An exposed phenylalanine on a helix was the most distinctive residue of the site, which also took in a proline-bearing loop and a strand carrying a tryptophan. The target was a gamma-glutamylcyclotransferase AIG2-like domain-containing protein from Alphaproteobacteria. Nothing here was measured: structures and binding outcomes alike were computed.

Target sequence: MTGQGPEHRLATYGTLSPGESNFAQLADLQGTWSRGTVRGHRLPSGTGPAEGYPVFRADPSGPEVPVHLLYSPDLPTHWPRLDAFEGEGYRRAVIEVQTPDGPVLANIYLAA

Starting design, a 73-residue minibinder: NNMSEKELEKKLEEMRKKIIKAGGKADDKTIDEMKVDLNELIWSIIEDPEKAKIFGKRLREIHILFMELKKQR

Predicted starting complex, target first:
């Protein structure tokens, strides 16, 4: 079913998260928010285009990092806009998110 | 579970008015308190699909107003 894959999920850890500076990019998408963790390293600043903004580097052997998890049927039509908004300092990839109901796959914006 | 739709309606309007009234004159403590209050409203809405449908657009507008308030300082 189209609503169950990672194309309908976004994990956030920085300015897109609920209440953060760029939450408006996601605030009116249909769906629901929840919480989870991903393994890797959240850095308070990237380099180059991401300087001054949080970035994440995935590492399956790394520590658990808290994320917010958006499920939204709207996301597939918004990926081009969100990719353009994040820009060259980030790349979008699929990651496993641990939730109270078990692991799910979601998109996440990683350090480029 | 936490707030009814009627309670959310009232609190969102109160937050909008508070942001507009504060303008660029709010001090850091006031901004921090408003952020806490707004985050409570955000999470009360976005974890519930029915509330997100009803209030999502208005929540977005109020969040934008709050971010603009922070920039004006």

The binder's second helix presented Ile42, Trp43 and Ile46 to the target around Pro18, Phe23 and Trp33. Its third helix laid Arg60, His63, Ile64 and Met67 along the target from Gly19 to Asp28. Each candidate was made from the working design, the best so far, and compared with it.

## Candidate 1: Trp43

The predicted outcome for phenylalanine in place of Trp43 was a loss of binding. The tryptophan had rested against the target's Pro18, Trp33, Arg35 and His68. Phenylalanine kept only Pro18 and His68, and the binder's Ile46 also lost touch with the target's Phe23. The smaller ring was probably too short to span the patch, and it was not kept.

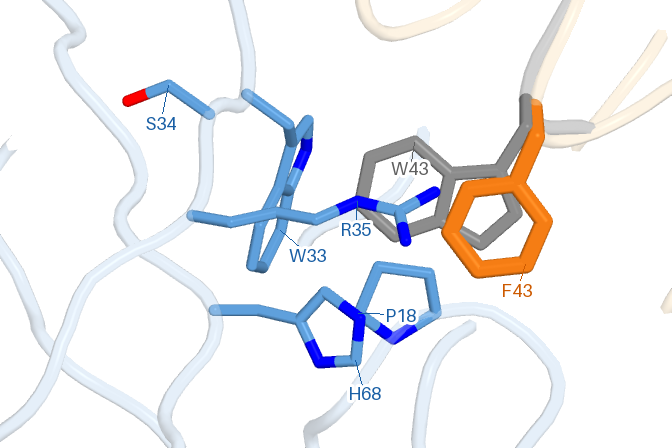
Phenylalanine (orange) in place of Trp43 (gray), with the target's Pro18, Trp33, Arg35 and His68 in blue. Each close-up shows one of several predicted models, with close polar atoms joined by dashes; a bond that most other predictions lack is treated as absent in the text.

## Candidate 2: Met67

With threonine in place of Met67, predicted binding fell sharply. Methionine had packed against the target's Ser21, which threonine only grazed. Lost reach, together with threonine's poorer fit to a helix, may explain the drop. Methionine stayed.

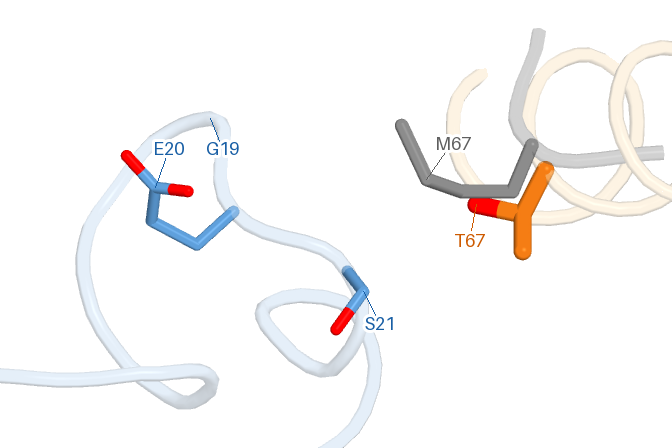
Threonine in place of Met67, with the target's Gly19, Glu20 and Ser21.

## Candidate 3: Ile46

A binder carrying leucine in place of Ile46 was expected to have far lower affinity. Isoleucine had nestled among the target's Pro18, Phe23 and Trp33, while its backbone hydrogen-bonded to that of Trp33. The leucine candidate had no reliable docked arrangement and was dropped. Since the two side chains are isomers, shape was the likely cause: leucine branches one carbon farther from the backbone.

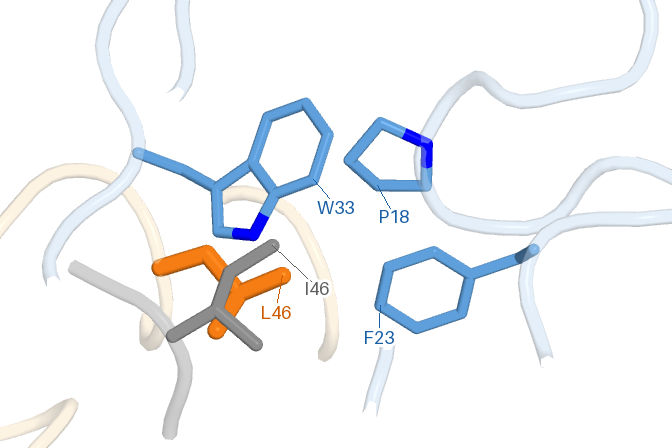
Leucine in place of Ile46, with the target's Pro18, Phe23 and Trp33.

## Candidate 4: Asn39

The candidate with glutamine in place of Asn39 was predicted to bind about as well as the working design. Asparagine had only brushed the target's Gly19, whereas the longer glutamine hydrogen-bonded to the backbone of Pro18. Such a bond may do little more than replace one to water. Asparagine was retained.

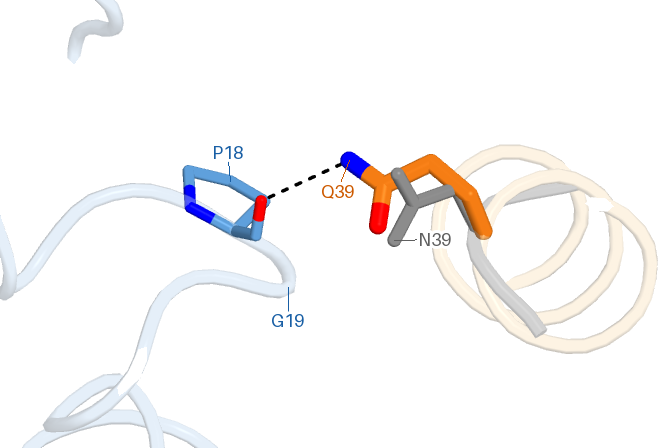
Glutamine in place of Asn39, with the target's Pro18 and Gly19.

## Candidate 5: Ile46

For methionine in place of Ile46, the computed outcome was a large loss. The snug contact with the target's Pro18, Phe23 and Trp33 gave way to a complex that could not be modelled with confidence. Like leucine, methionine carries its bulk farther out and lacks a branch at the beta carbon, which suggested that greasiness alone was insufficient. Isoleucine remained.

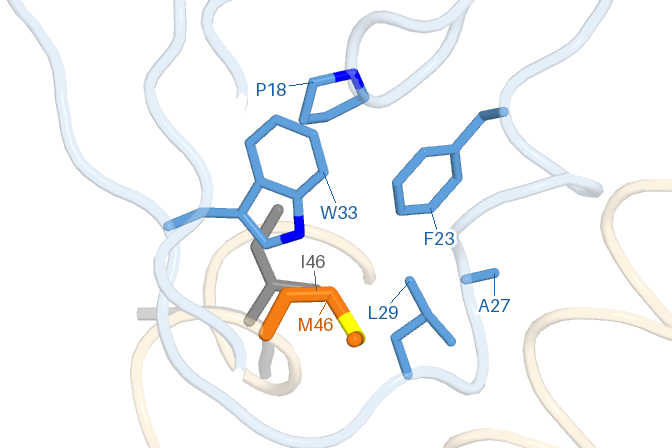
Methionine in place of Ile46, with the target's Pro18, Phe23 and Trp33 among the residues drawn.

## Candidate 6: Arg60

With alanine in place of Arg60, modelled binding fell. Arginine had lain across the target's Ala24, Ala27 and Asp28 and hydrogen-bonded to the backbone of Ala24. Alanine reached only Ala27, and the binder's Trp43 lost contact with the target's Trp33. Arginine apparently served through both its long stem and its polar tip, and it stayed.

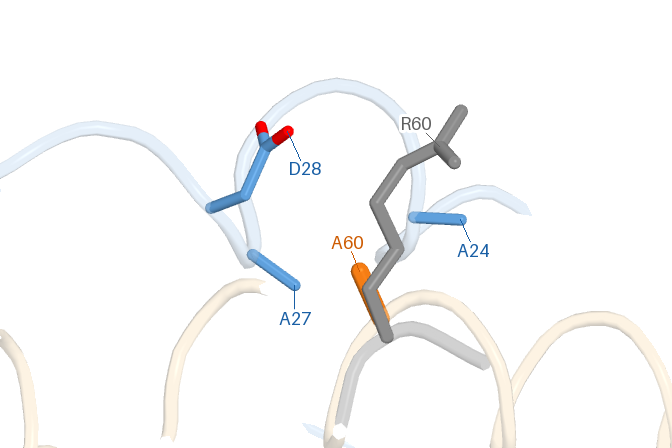
Alanine in place of Arg60, with the target's Ala24, Ala27 and Asp28.

## Candidate 7: Leu41

Giving the binder isoleucine in place of Leu41 raised its expected affinity. Neither residue made steady contact with the target, so the contacts did not explain the gain. A change in how the second helix sat within the binder was one possibility. This candidate became the working design.

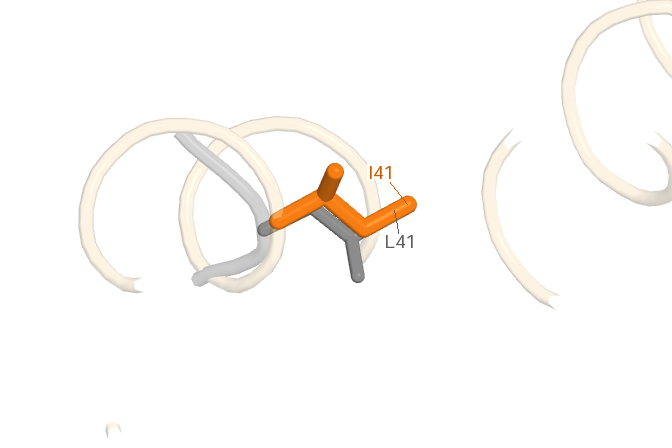
Isoleucine in place of Leu41, with no target residue close enough to be drawn.

## Candidate 8: Lys53

The candidate with glutamate in place of Lys53 was a worse predicted binder than the working design. Lysine had lightly touched the target's Gln30, and glutamate found no lasting partner. The binder's Arg60 gained a salt bridge to the target's Asp28, yet the net result was unfavorable. Added negative charge may have suited this acid-bearing face poorly. Lysine was kept.

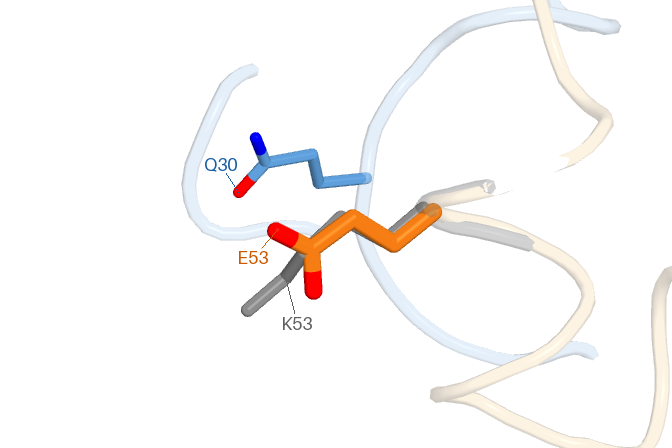
Glutamate in place of Lys53, with the target's Gln30.

## Candidate 9: Ile46

The predicted outcome for valine in place of Ile46 was a gain. Valine gave up the target's Phe23 but preserved the packing against Pro18 and Trp33 and the backbone bond to Trp33. Meanwhile, the binder's Ile42 gained contact with the target's Pro18, and its Leu59 with Phe23. Valine retains the beta branch that leucine and methionine lack, and being smaller than isoleucine, it may have let its neighbors settle closer. It joined Ile41 in the working design.

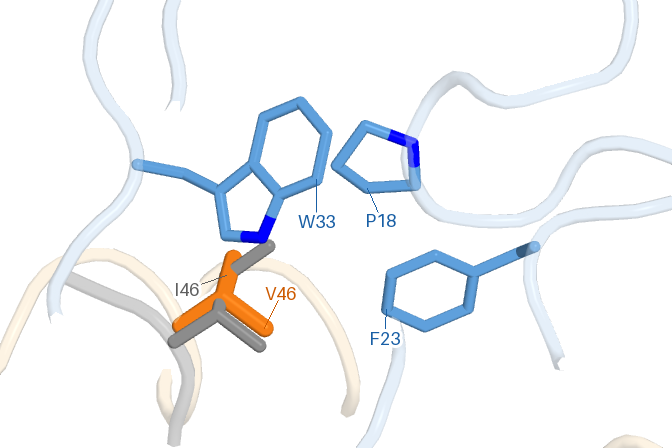
Valine in place of Ile46, with the target's Pro18, Phe23 and Trp33.

## Candidate 10: Ile42

With methionine in place of Ile42, computed binding dropped steeply. Methionine touched the target's Pro18 and Phe23, as isoleucine had, and added Gly19. However, the binder's Trp43 parted from the target's Trp33, and Leu59 from Phe23. The longer chain perhaps propped the surfaces apart, gaining contact at its neighbors' expense. It was set aside.

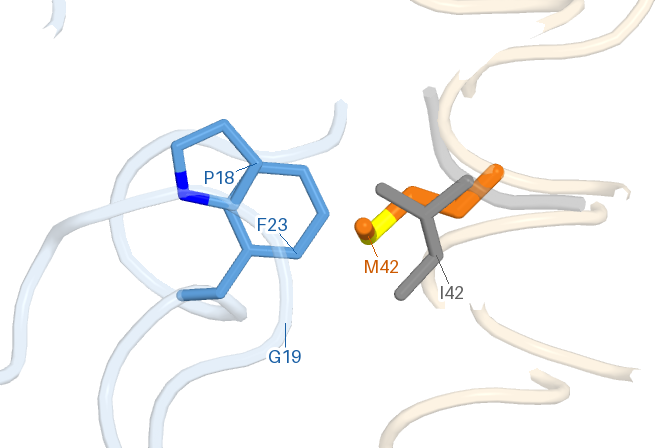
Methionine in place of Ile42, with the target's Pro18, Gly19 and Phe23.

## Candidate 11: Ile42

A binder with proline in place of Ile42 was expected to lose much of its affinity. Isoleucine had bridged the target's Pro18 and Phe23, but the proline candidate could not be placed reliably. Proline lacks the amide hydrogen needed within a helix and probably distorted this one. Isoleucine stayed.

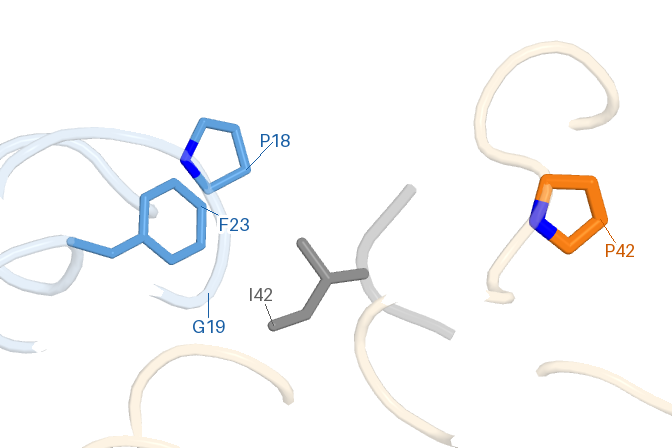
Proline in place of Ile42, laid onto the earlier design's pose, with the target's Pro18, Gly19 and Phe23.

## Candidate 12: Glu47

The candidate with leucine in place of Glu47 was modelled as a worse binder than the working design. From the loop after the second helix, glutamate had formed a salt bridge with the target's Arg35. Leucine merely skimmed the target's Thr32 and Trp33, and the binder's Trp43 lost both Trp33 and Arg35. The charge pair may also have held the arginine against Trp43. Glutamate was retained.

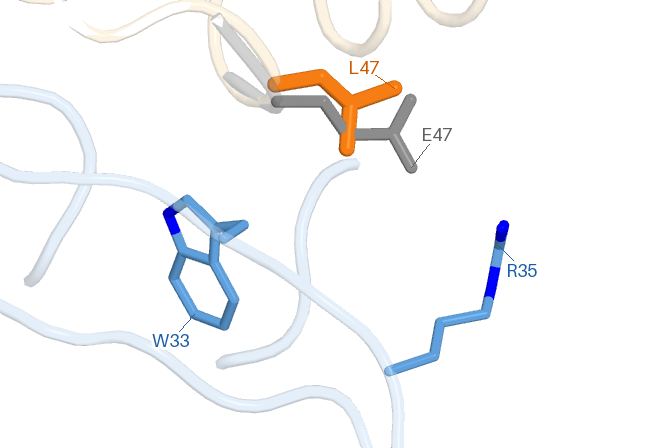
Leucine in place of Glu47, with the target's Trp33 and Arg35.

## Candidate 13: Asp48

For phenylalanine in place of Asp48, the predicted outcome was essentially a wash. Both residues made only glancing contact with the target's Thr32. This loop position seemed to offer a ring little to lie against, and aspartate remained.

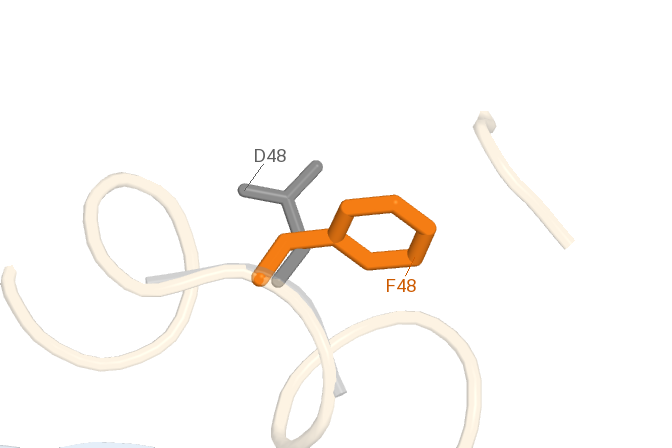
Phenylalanine in place of Asp48, with no target residue close enough to be drawn.

## Candidate 14: Leu59

With arginine in place of Leu59, predicted binding fell heavily. Leucine had packed against the target's Phe23, whereas arginine left the binder without a dependable position on the target. A long, charged side chain was probably costly to bury beside that ring. Leucine was kept.

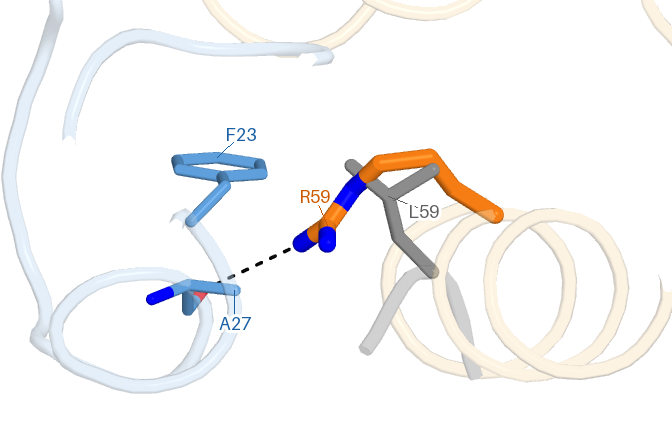
Arginine in place of Leu59, with the target's Phe23 and Ala27.

## Candidate 15: Trp43

Giving the binder proline in place of Trp43 greatly lowered its expected affinity. Tryptophan had covered the target's Pro18, Trp33, Arg35 and His68, and with proline no trustworthy complex emerged. Proline removed the aromatic surface that phenylalanine had partly preserved, and it likely disturbed the helix too. It was discarded.

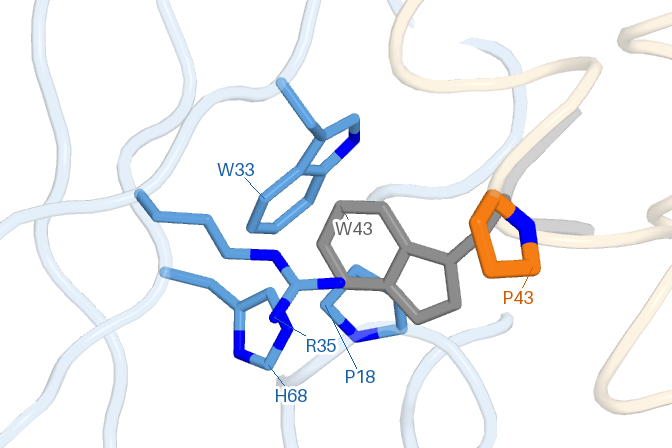
Proline in place of Trp43, with the target's Pro18, Trp33, Arg35 and His68.

## Candidate 16: Ala52

The candidate with isoleucine in place of Ala52 was a better predicted binder than the working design. Alanine had just reached the target's Gly31, while isoleucine lightly touched the whole stretch from Leu29 to Trp33. The backbone of the binder's Glu47 gained a hydrogen bond to the target's Thr32. In exchange, the binder's Trp43, Pro49 and His63 lost their packing against the target's Trp33, Thr32 and Gly19, respectively. The larger side chain may have filled a gap and shifted the fit, though these mixed changes left the cause uncertain. The substitution was carried forward.

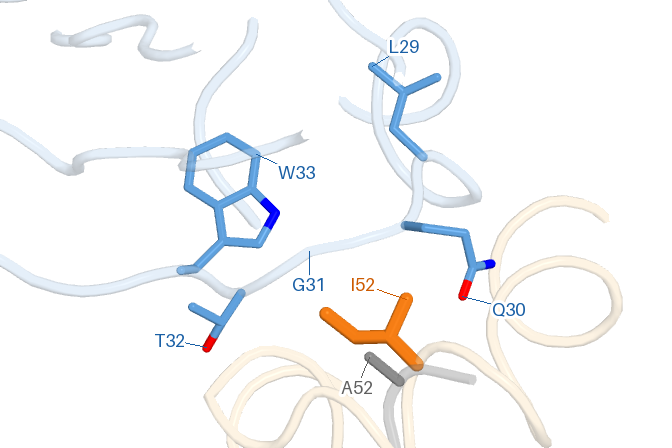
Isoleucine in place of Ala52, with the target's Leu29, Gln30, Gly31, Thr32 and Trp33.

## What the predictions favored

The best design combined Ile41, Val46 and Ile52. It was predicted to bind far better than the starting design, and its interface was modelled with confidence.

Final design: NNMSEKELEKKLEEMRKKIIKAGGKADDKTIDEMKVDLNEIIWSIVEDPEKIKIFGKRLREIHILFMELKKQR

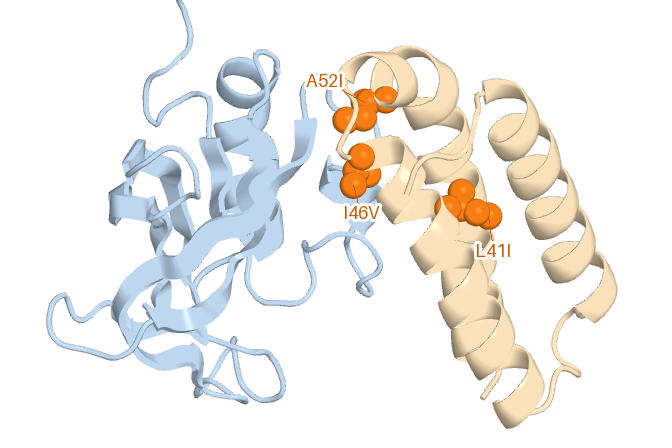
The final complex, with the target in pale blue, the binder in pale orange and the side chains that differ from the start as orange spheres.

Around the target's Pro18, Phe23 and Trp33, the predictions favored compact hydrophobic side chains: isoleucine at binder position 42, leucine at 59, and a small beta-branched residue at 46, where the backbone bonded to Trp33. Position 43 called for tryptophan's broad ring against the target's Pro18, Arg35 and His68, with glutamate at 47 pairing with Arg35.

Along the third helix, long side chains fared better, with Arg60 reaching the target's Ala24 and Met67 its Ser21. The binder's His63 and Ile64 also contributed contacts but were never varied. Isoleucine was preferred at 52 and, for reasons not evident at the interface, at 41, while 39 and 48 tolerated the substitutions tried.

The predictions argued against proline in the second helix, side chains that carried their bulk farther out at 42 or 46, and smaller ones at 43, 60 or 67. They also disfavored losing the acid at 47, adding one at 53, or placing arginine at 59 beside the target's Phe23.